Scientist: The target is a DNA-binding MarR family transcriptional regulator from Rhizobiaceae.

Target sequence: MNDTVELAQGMFKLYHQVSRLLNECMMDEGVSLARSKFLFLLACEGPQRSTDIAATLGFAPRTVTEAIDGLERDKLVTREPDPRDRRAKIVSITETGRAVISAAMEPKEKTVKAIFDILEDGQKAQLCEILECLSARTLELQRERDEARLGAAESRATG

Starting binder: SIEDIFEEALDLVRKFAENADSENTRDLAEEFADELEDLYERYVENNGDSELQDELLDLAQDAVDFVAFIAGLDR

Folding the sequences together gives this model.
């Protein structure tokens, strides 16, 4: 358990440190890392609802609402009524928003490359294998959890 | 509101730091607290700038996620 705690702390510490560095480098070119998360998602996956954005990025719904309000205020996204439910809104990236994330691509790529350049090619390959293994295990545990929840729901329905 | 999100995240990481069993956990929790305070101060000083708001929202979510992930493991 102590080894597990050190790994968990290390993962969050590294993510946080990388995020701070990326944000500083990207801000030099005019866009924060925080904003880029929303804009990249919309650029890559297209228009979607705030609830879809929240689910994909793992943010609380009110966090997404506040962020989208700010992005719309700055004209980086727009909101339009969902044709299937006019009370719901579809968020779309604007051309200005696309230009903003396009400008951020190079500084982001250079910074990420610089972080990993201290590793030899063999070390990078090993790290990739370890990360893939942990990712697959996490998905397996999620699947097992989903199956257990379905079983519990069926038991309540039949009991 | 952004203020509520900030206050909740800050209170959470401070309480977590006070109760942390390891120095590494405490130090990281305190780092989140310091960063939240600094970013919120800059947000206020810049009249609620939308980009700083988005940075603050992101940092607050990271702090909440950190506490949620580590809680109970650090014994």

Colleague: All structures and outcomes here are computed predictions, not measurements.

Scientist: What happens with binder mutations Phe32 to Met in helix 2 and Leu73 to Ala in the tail?

Colleague: The variant ranks level with the starting design, which remains the parent. Position 32 trades packing on target His16 for target Phe12, while position 73 still only grazes the surface.

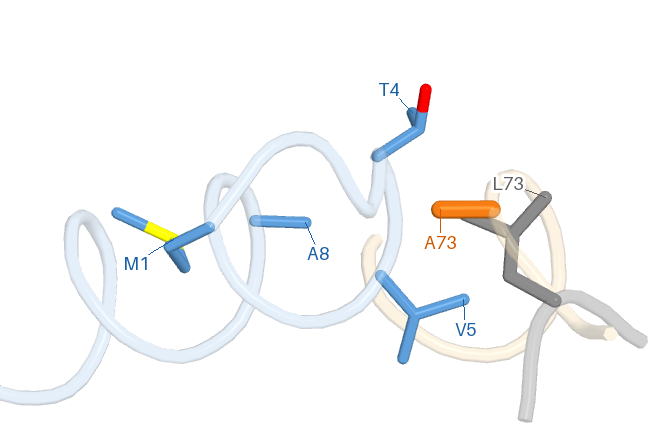
Leu73 to Ala near target Val5 and Ala8, with the old side chain gray, the new one orange and target residues blue. The close-ups each come from a single predicted structure, whose polar contacts are dashed; only those that persist from model to model count as bonds in the text.

Scientist: And Leu28 to Thr in helix 2, with Leu73 to Phe?

Colleague: It ranks worse and cannot be placed reliably. Leu28 rests against target Lys13, and the shorter, polar threonine may lose that packing, though either mutation could be responsible.

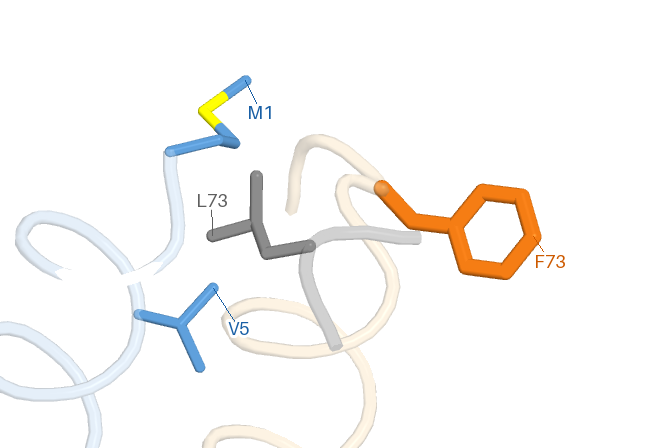
Leu73 to Phe, overlaid on the parent's pose, near target Met1 and Val5.

Scientist: What about Ser50 to Lys, Asp54 to Phe and Asp65 to Glu, all in helix 3?

Colleague: Predicted affinity is far lower, and the binding mode is uncertain. In the parent, Ser50 hydrogen-bonds to target Arg73 and Asp54 forms a salt bridge with target Arg35. Adding positive charge and bulk near those arginines is plausibly costly.

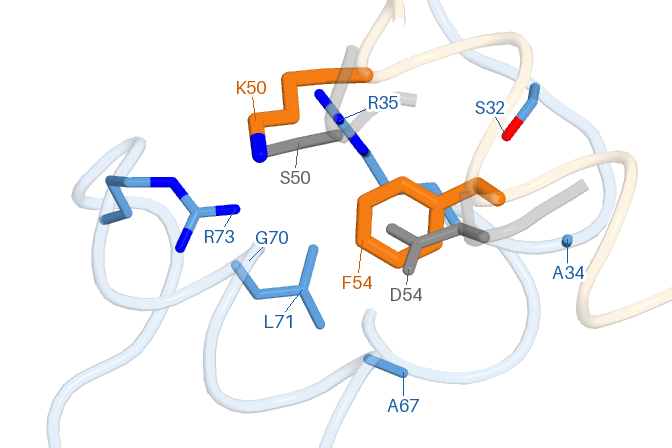
Asp54 to Phe and Ser50 to Lys near target Arg35, Ala67 and Arg73.

Scientist: Glu8 to Lys in helix 1, with Glu51 to His and Gln61 to Ile in helix 3?

Colleague: That ranks far worse, with no dependable pose. It reverses the charge facing target Arg62 and replaces side chains that hydrogen-bond to target Ser32 and the backbone of target Ala60. Any of these could matter.

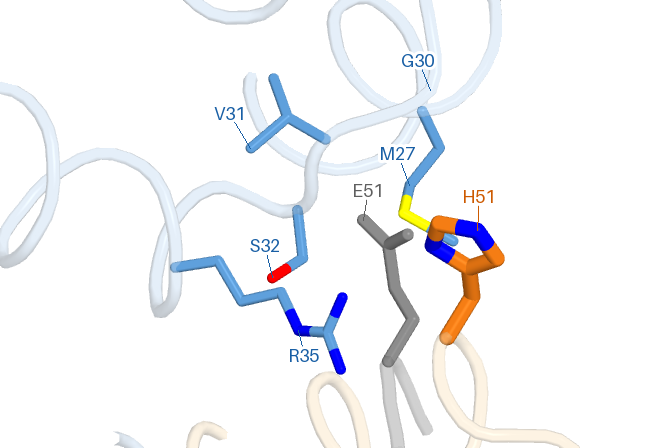
Glu51 to His near target Met27, Ser32 and Arg35.

Scientist: How about Asn24 to Glu in helix 2, with Asp54 to Ile and Phe69 to Met in helix 3?

Colleague: The ranking hardly moves, so the parent stays. Ile54 gives up the salt bridge but packs against target Ala34, Arg35, Phe38, Ala67 and Leu71, which may compensate. Met69 retains contact with target Ala8 and Phe12, and position 24 remains peripheral.

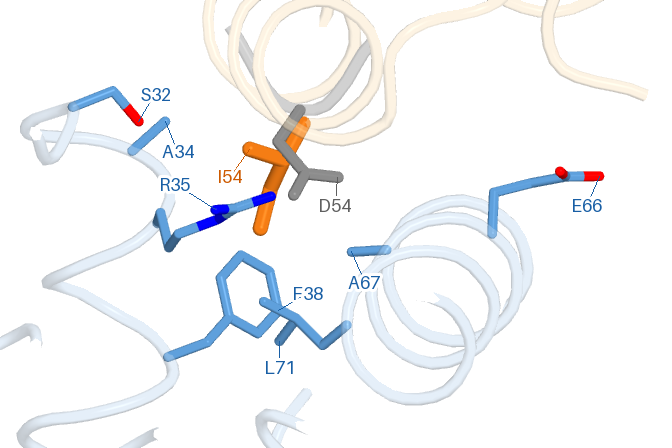
Asp54 to Ile among target Ala34, Arg35, Phe38, Ala67 and Leu71.

Scientist: And Asp54 to Ser with Phe66 to Tyr, both in helix 3?

Colleague: This ranks better and becomes the parent. Ser54 holds target Arg35 through a hydrogen bond in place of the salt bridge. Tyr66 stays against target Phe12 and adds packing and a hydrogen bond with target Gln9. A ring with a hydroxyl seems suited to that mixed surface, but neither mutation is tested alone.

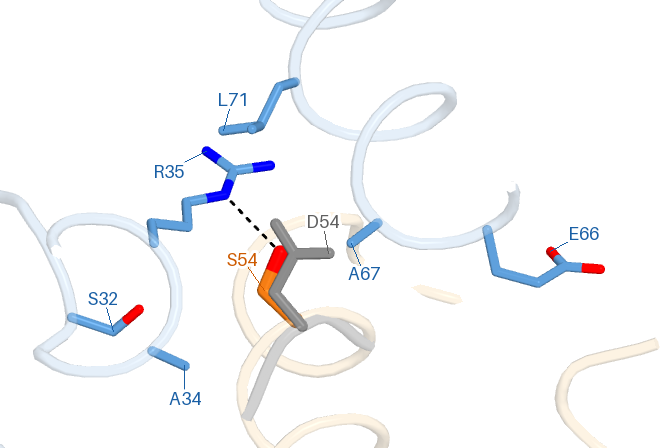
Asp54 to Ser near target Arg35 and Ala67.

Scientist: What do Thr25 to Val in helix 2 and Glu55 to Gln in helix 3 do?

Colleague: Predicted affinity is higher, and both carry forward. Their hydrogen bonds to target Gln9 and Asn23, respectively, disappear. Meanwhile, binder Asn24 bonds to target Gln9 through its backbone, and binder Ile2 meets target Glu66. With other contacts also lost, the gain has no clear explanation.

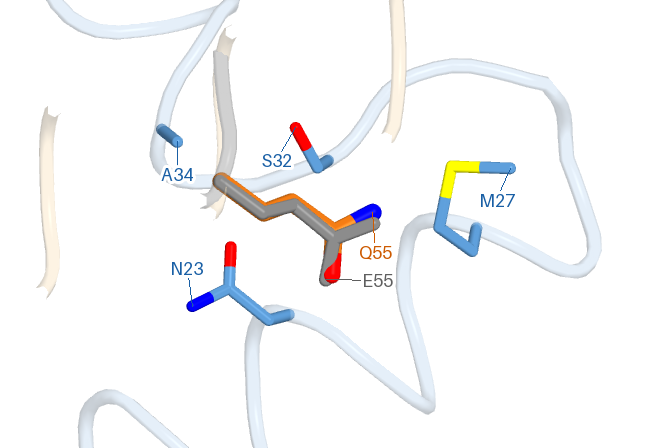
Glu55 to Gln near target Asn23 and Ser32.

Scientist: Asp21 to Glu in a loop, Phe32 to Tyr, and Ile70 to Phe in helix 3?

Colleague: The variant outperforms the parent in silico and replaces it. Where Ile70 packs only against target Ala8, Phe70 also covers target Val5, Gln9 and Phe12. That wider coverage may help, although binder Tyr66 loses its hold on target Gln9. Tyr32 keeps target His16 but leaves target Phe12. Glu21 makes no lasting contact, while nearby binder Ser22 and Asn24 gain hydrogen bonds to target Glu6.

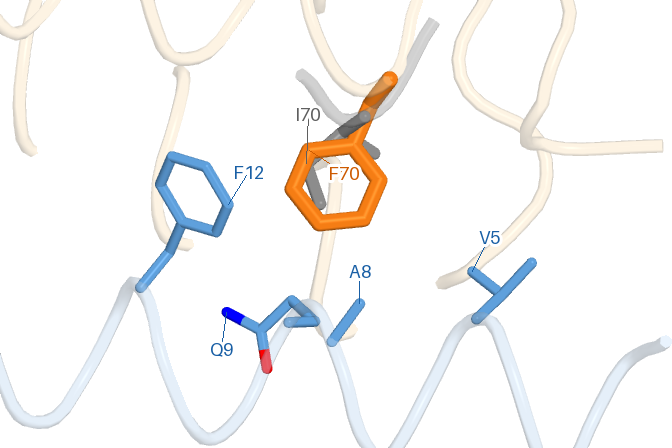
Ile70 to Phe near target Val5, Ala8, Gln9 and Phe12.

Scientist: What about Asn24 to Glu, Glu51 to Leu and Leu73 to Gly?

Colleague: It ranks far worse. Leu51 still lies against target Met27 and Arg35, but cannot reproduce glutamate's salt bridge to that arginine or its hydrogen bond to target Ser32. Glu24 loses the bond to target Glu6, and Gly73 has no steady contact. I suspect position 51, since Glu24 is tolerated in an earlier background.

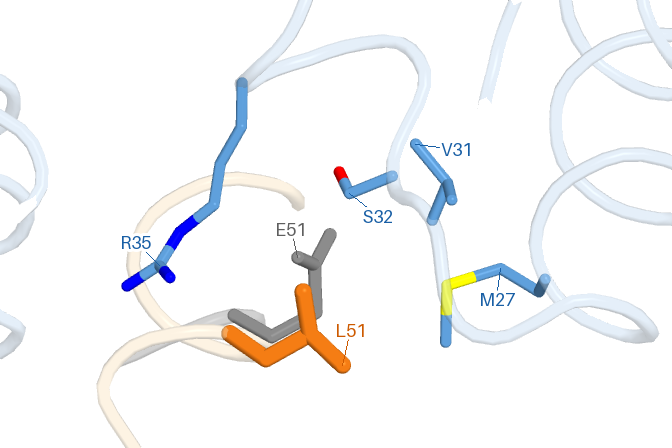
Glu51 to Leu near target Met27, Ser32 and Arg35.

Scientist: And Ile2 to Val in helix 1, with Phe69 to Val and Phe70 to Met?

Colleague: This ranks better, giving a new parent. Val2 keeps target Glu66, Val69 keeps target Phe12, and Met70 covers target Ala8, Gln9 and Phe12. Binder Tyr66 regains its hydrogen bond to target Gln9, perhaps because its slimmer neighbors leave it room.

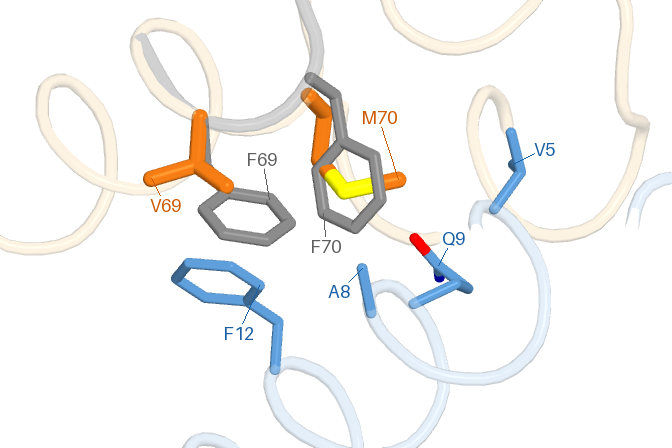
Phe70 to Met and Phe69 to Val near target Ala8, Gln9 and Phe12.

Scientist: Ala20 to Thr and Asp74 to Glu, both outside the helices?

Colleague: Predicted affinity is essentially unchanged, and neither is kept. Position 20 stays out of steady contact, and position 74 just brushes target Val5.

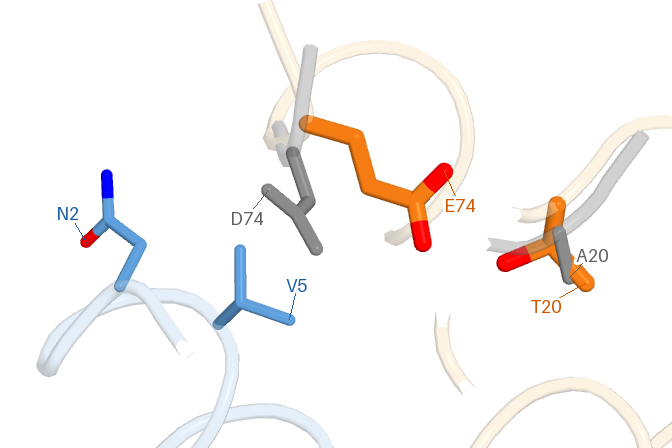
Asp74 to Glu and Ala20 to Thr, with target Asn2 and Val5.

Scientist: How do Leu57 to His, Gln61 to Met and Tyr66 to Ala in helix 3 fare?

Colleague: They underperform badly in silico, leaving the pose uncertain. The parent's Leu57 sits against target Thr63, Glu66 and Ala67, where polar histidine may fit poorly. Methionine lacks Gln61's hydrogen-bonding amide, and alanine removes the ring against target Phe12.

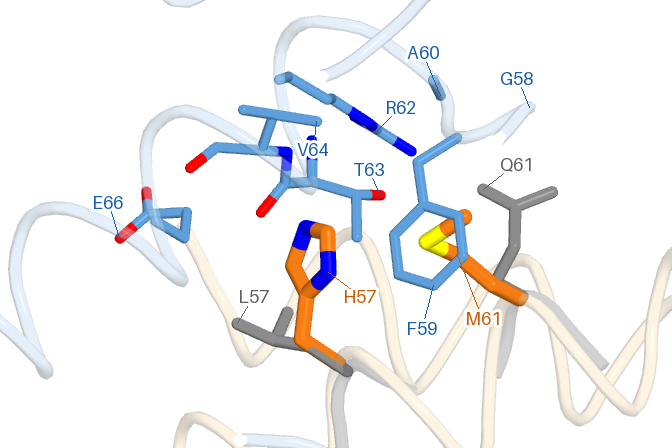
Leu57 to His and Gln61 to Met, overlaid on the parent's pose, near target Phe59, Ala60 and Thr63.

Scientist: Ser22 to Asn in a loop, with Arg42 to Glu in helix 2?

Colleague: It roughly ties with the parent, which stays. Neither original residue holds the target steadily, and of the replacements only Asn22 skims it, at target Val5.

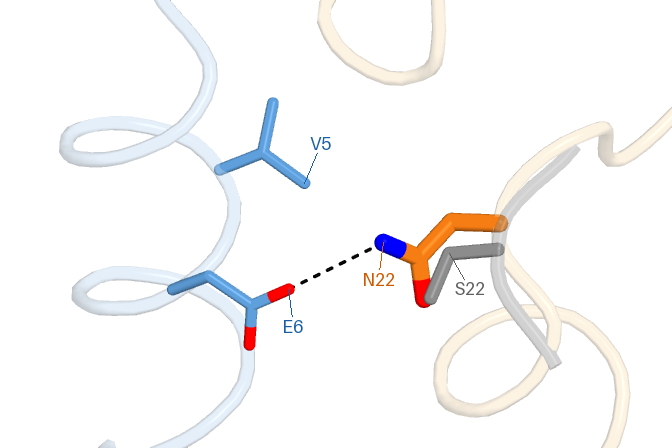
Ser22 to Asn near target Val5 and Glu6.

Scientist: What about Tyr32 to Phe and Met70 to Leu?

Colleague: Predicted affinity is lower. Phe32 still meets target His16, but binder Glu31 no longer does. Leu70 keeps target Ala8 and Phe12 while losing target Gln9. The missing hydroxyl or leucine's shorter reach could be responsible.

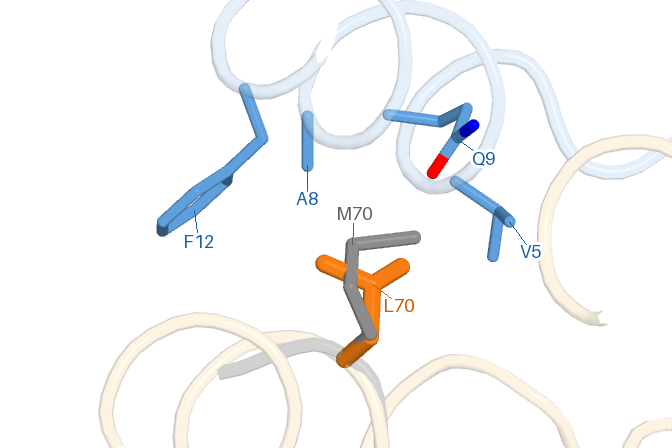
Met70 to Leu near target Ala8, Gln9 and Phe12.

Scientist: And Asn24 to Lys, with Gly48 to Asn in a loop and Val67 to Ala in helix 3?

Colleague: It ranks about the same and is not kept. Lys24 gains a salt bridge with target Glu6, possibly offset by binder Tyr66 losing its hydrogen bond. Positions 48 and 67 make little or no contact.

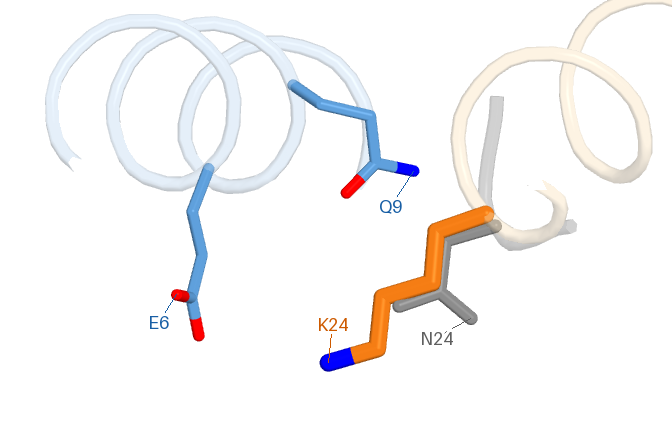
Asn24 to Lys near target Glu6 and Gln9.

Scientist: Ile5 to Trp in helix 1, with Asp65 to Tyr?

Colleague: That ranks far worse, with no reliable placement. Ile5 leans on target Arg62, whereas Asp65 hardly reaches target Phe12. Either large ring might crowd the interface.

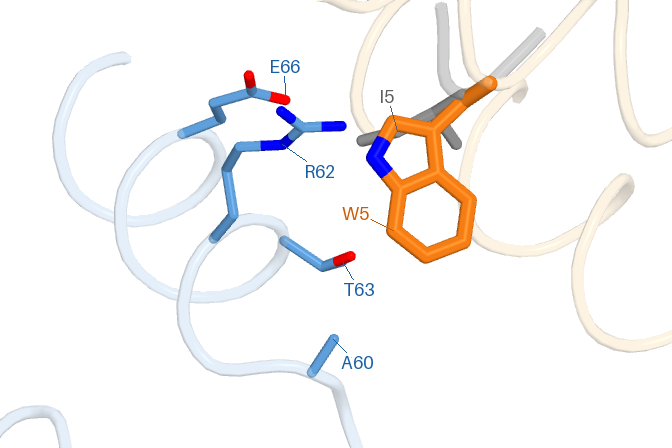
Ile5 to Trp near target Arg62, Thr63 and Glu66.

Scientist: What if Asn24 to Lys, Arg42 to Glu and Asp74 to Glu come together?

Colleague: The ranking is similar, so the parent stands. Lys24 keeps the backbone bond to target Gln9 but forms no salt bridge here. Glu74 settles against target Val5 and binder Glu31 pairs with target Lys13, without evident benefit.

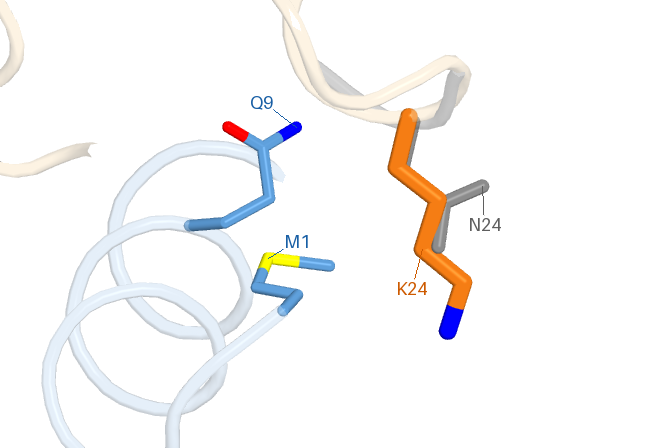
Asn24 to Lys near target Met1 and Gln9.

Scientist: And Glu51 to Tyr with Leu57 to Arg?

Colleague: Predicted affinity is much lower, and the pose is unresolved. Tyrosine removes the negative charge paired with target Arg35, while arginine puts a long, charged chain where leucine packs. Either could be disruptive.

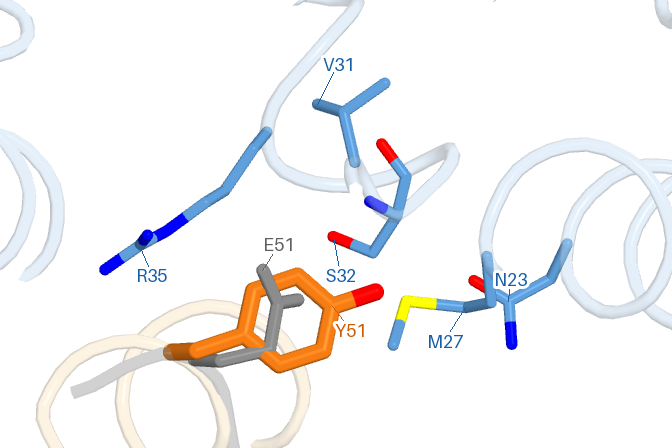
Glu51 to Tyr, overlaid on the parent's pose, near target Met27, Ser32 and Arg35.

Scientist: Which design is best overall?

Colleague: The current parent, carrying Val2, Glu21, Val25, Tyr32, Ser54, Gln55, Tyr66, Val69 and Met70. It ranks far better than the start and has a confidently predicted interface.

Its sequence is: SVEDIFEEALDLVRKFAENAESENVRDLAEEYADELEDLYERYVENNGDSELQSQLLDLAQDAVDYVAVMAGLDR

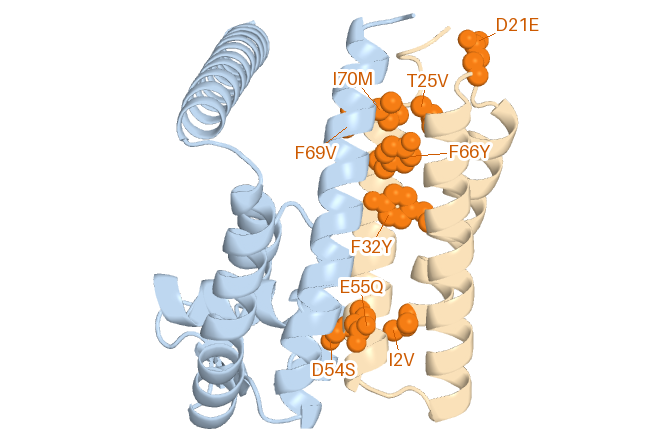
The final complex, with the target pale blue, the binder pale orange and side chains that differ from the start as orange spheres.

Scientist: So what does this target want from a binder?

Colleague: The predictions favor an interface carried largely by binder helix 3. Around target Arg35, they favor small, polar Ser50 and Ser54 with acidic Glu51. Further along, they favor hydrophobic Leu57 and the amide of Gln61, then Tyr66 with slimmer Val69 and Met70 over target Ala8, Gln9 and Phe12. Binder Ile5, Leu28 and Tyr32 add packing, while binder Glu8 pairs with target Arg62, Glu31 and Glu35 with target Arg20, and Asp58 with target Lys37.

They disfavor variants that replace binder Glu51, Leu57 or Gln61, put lysine beside target arginines, or add large rings at binder positions 5 and 65. Extra contacts at the rim often bring little. Because the mutations come in groups, each single-position preference remains an inference.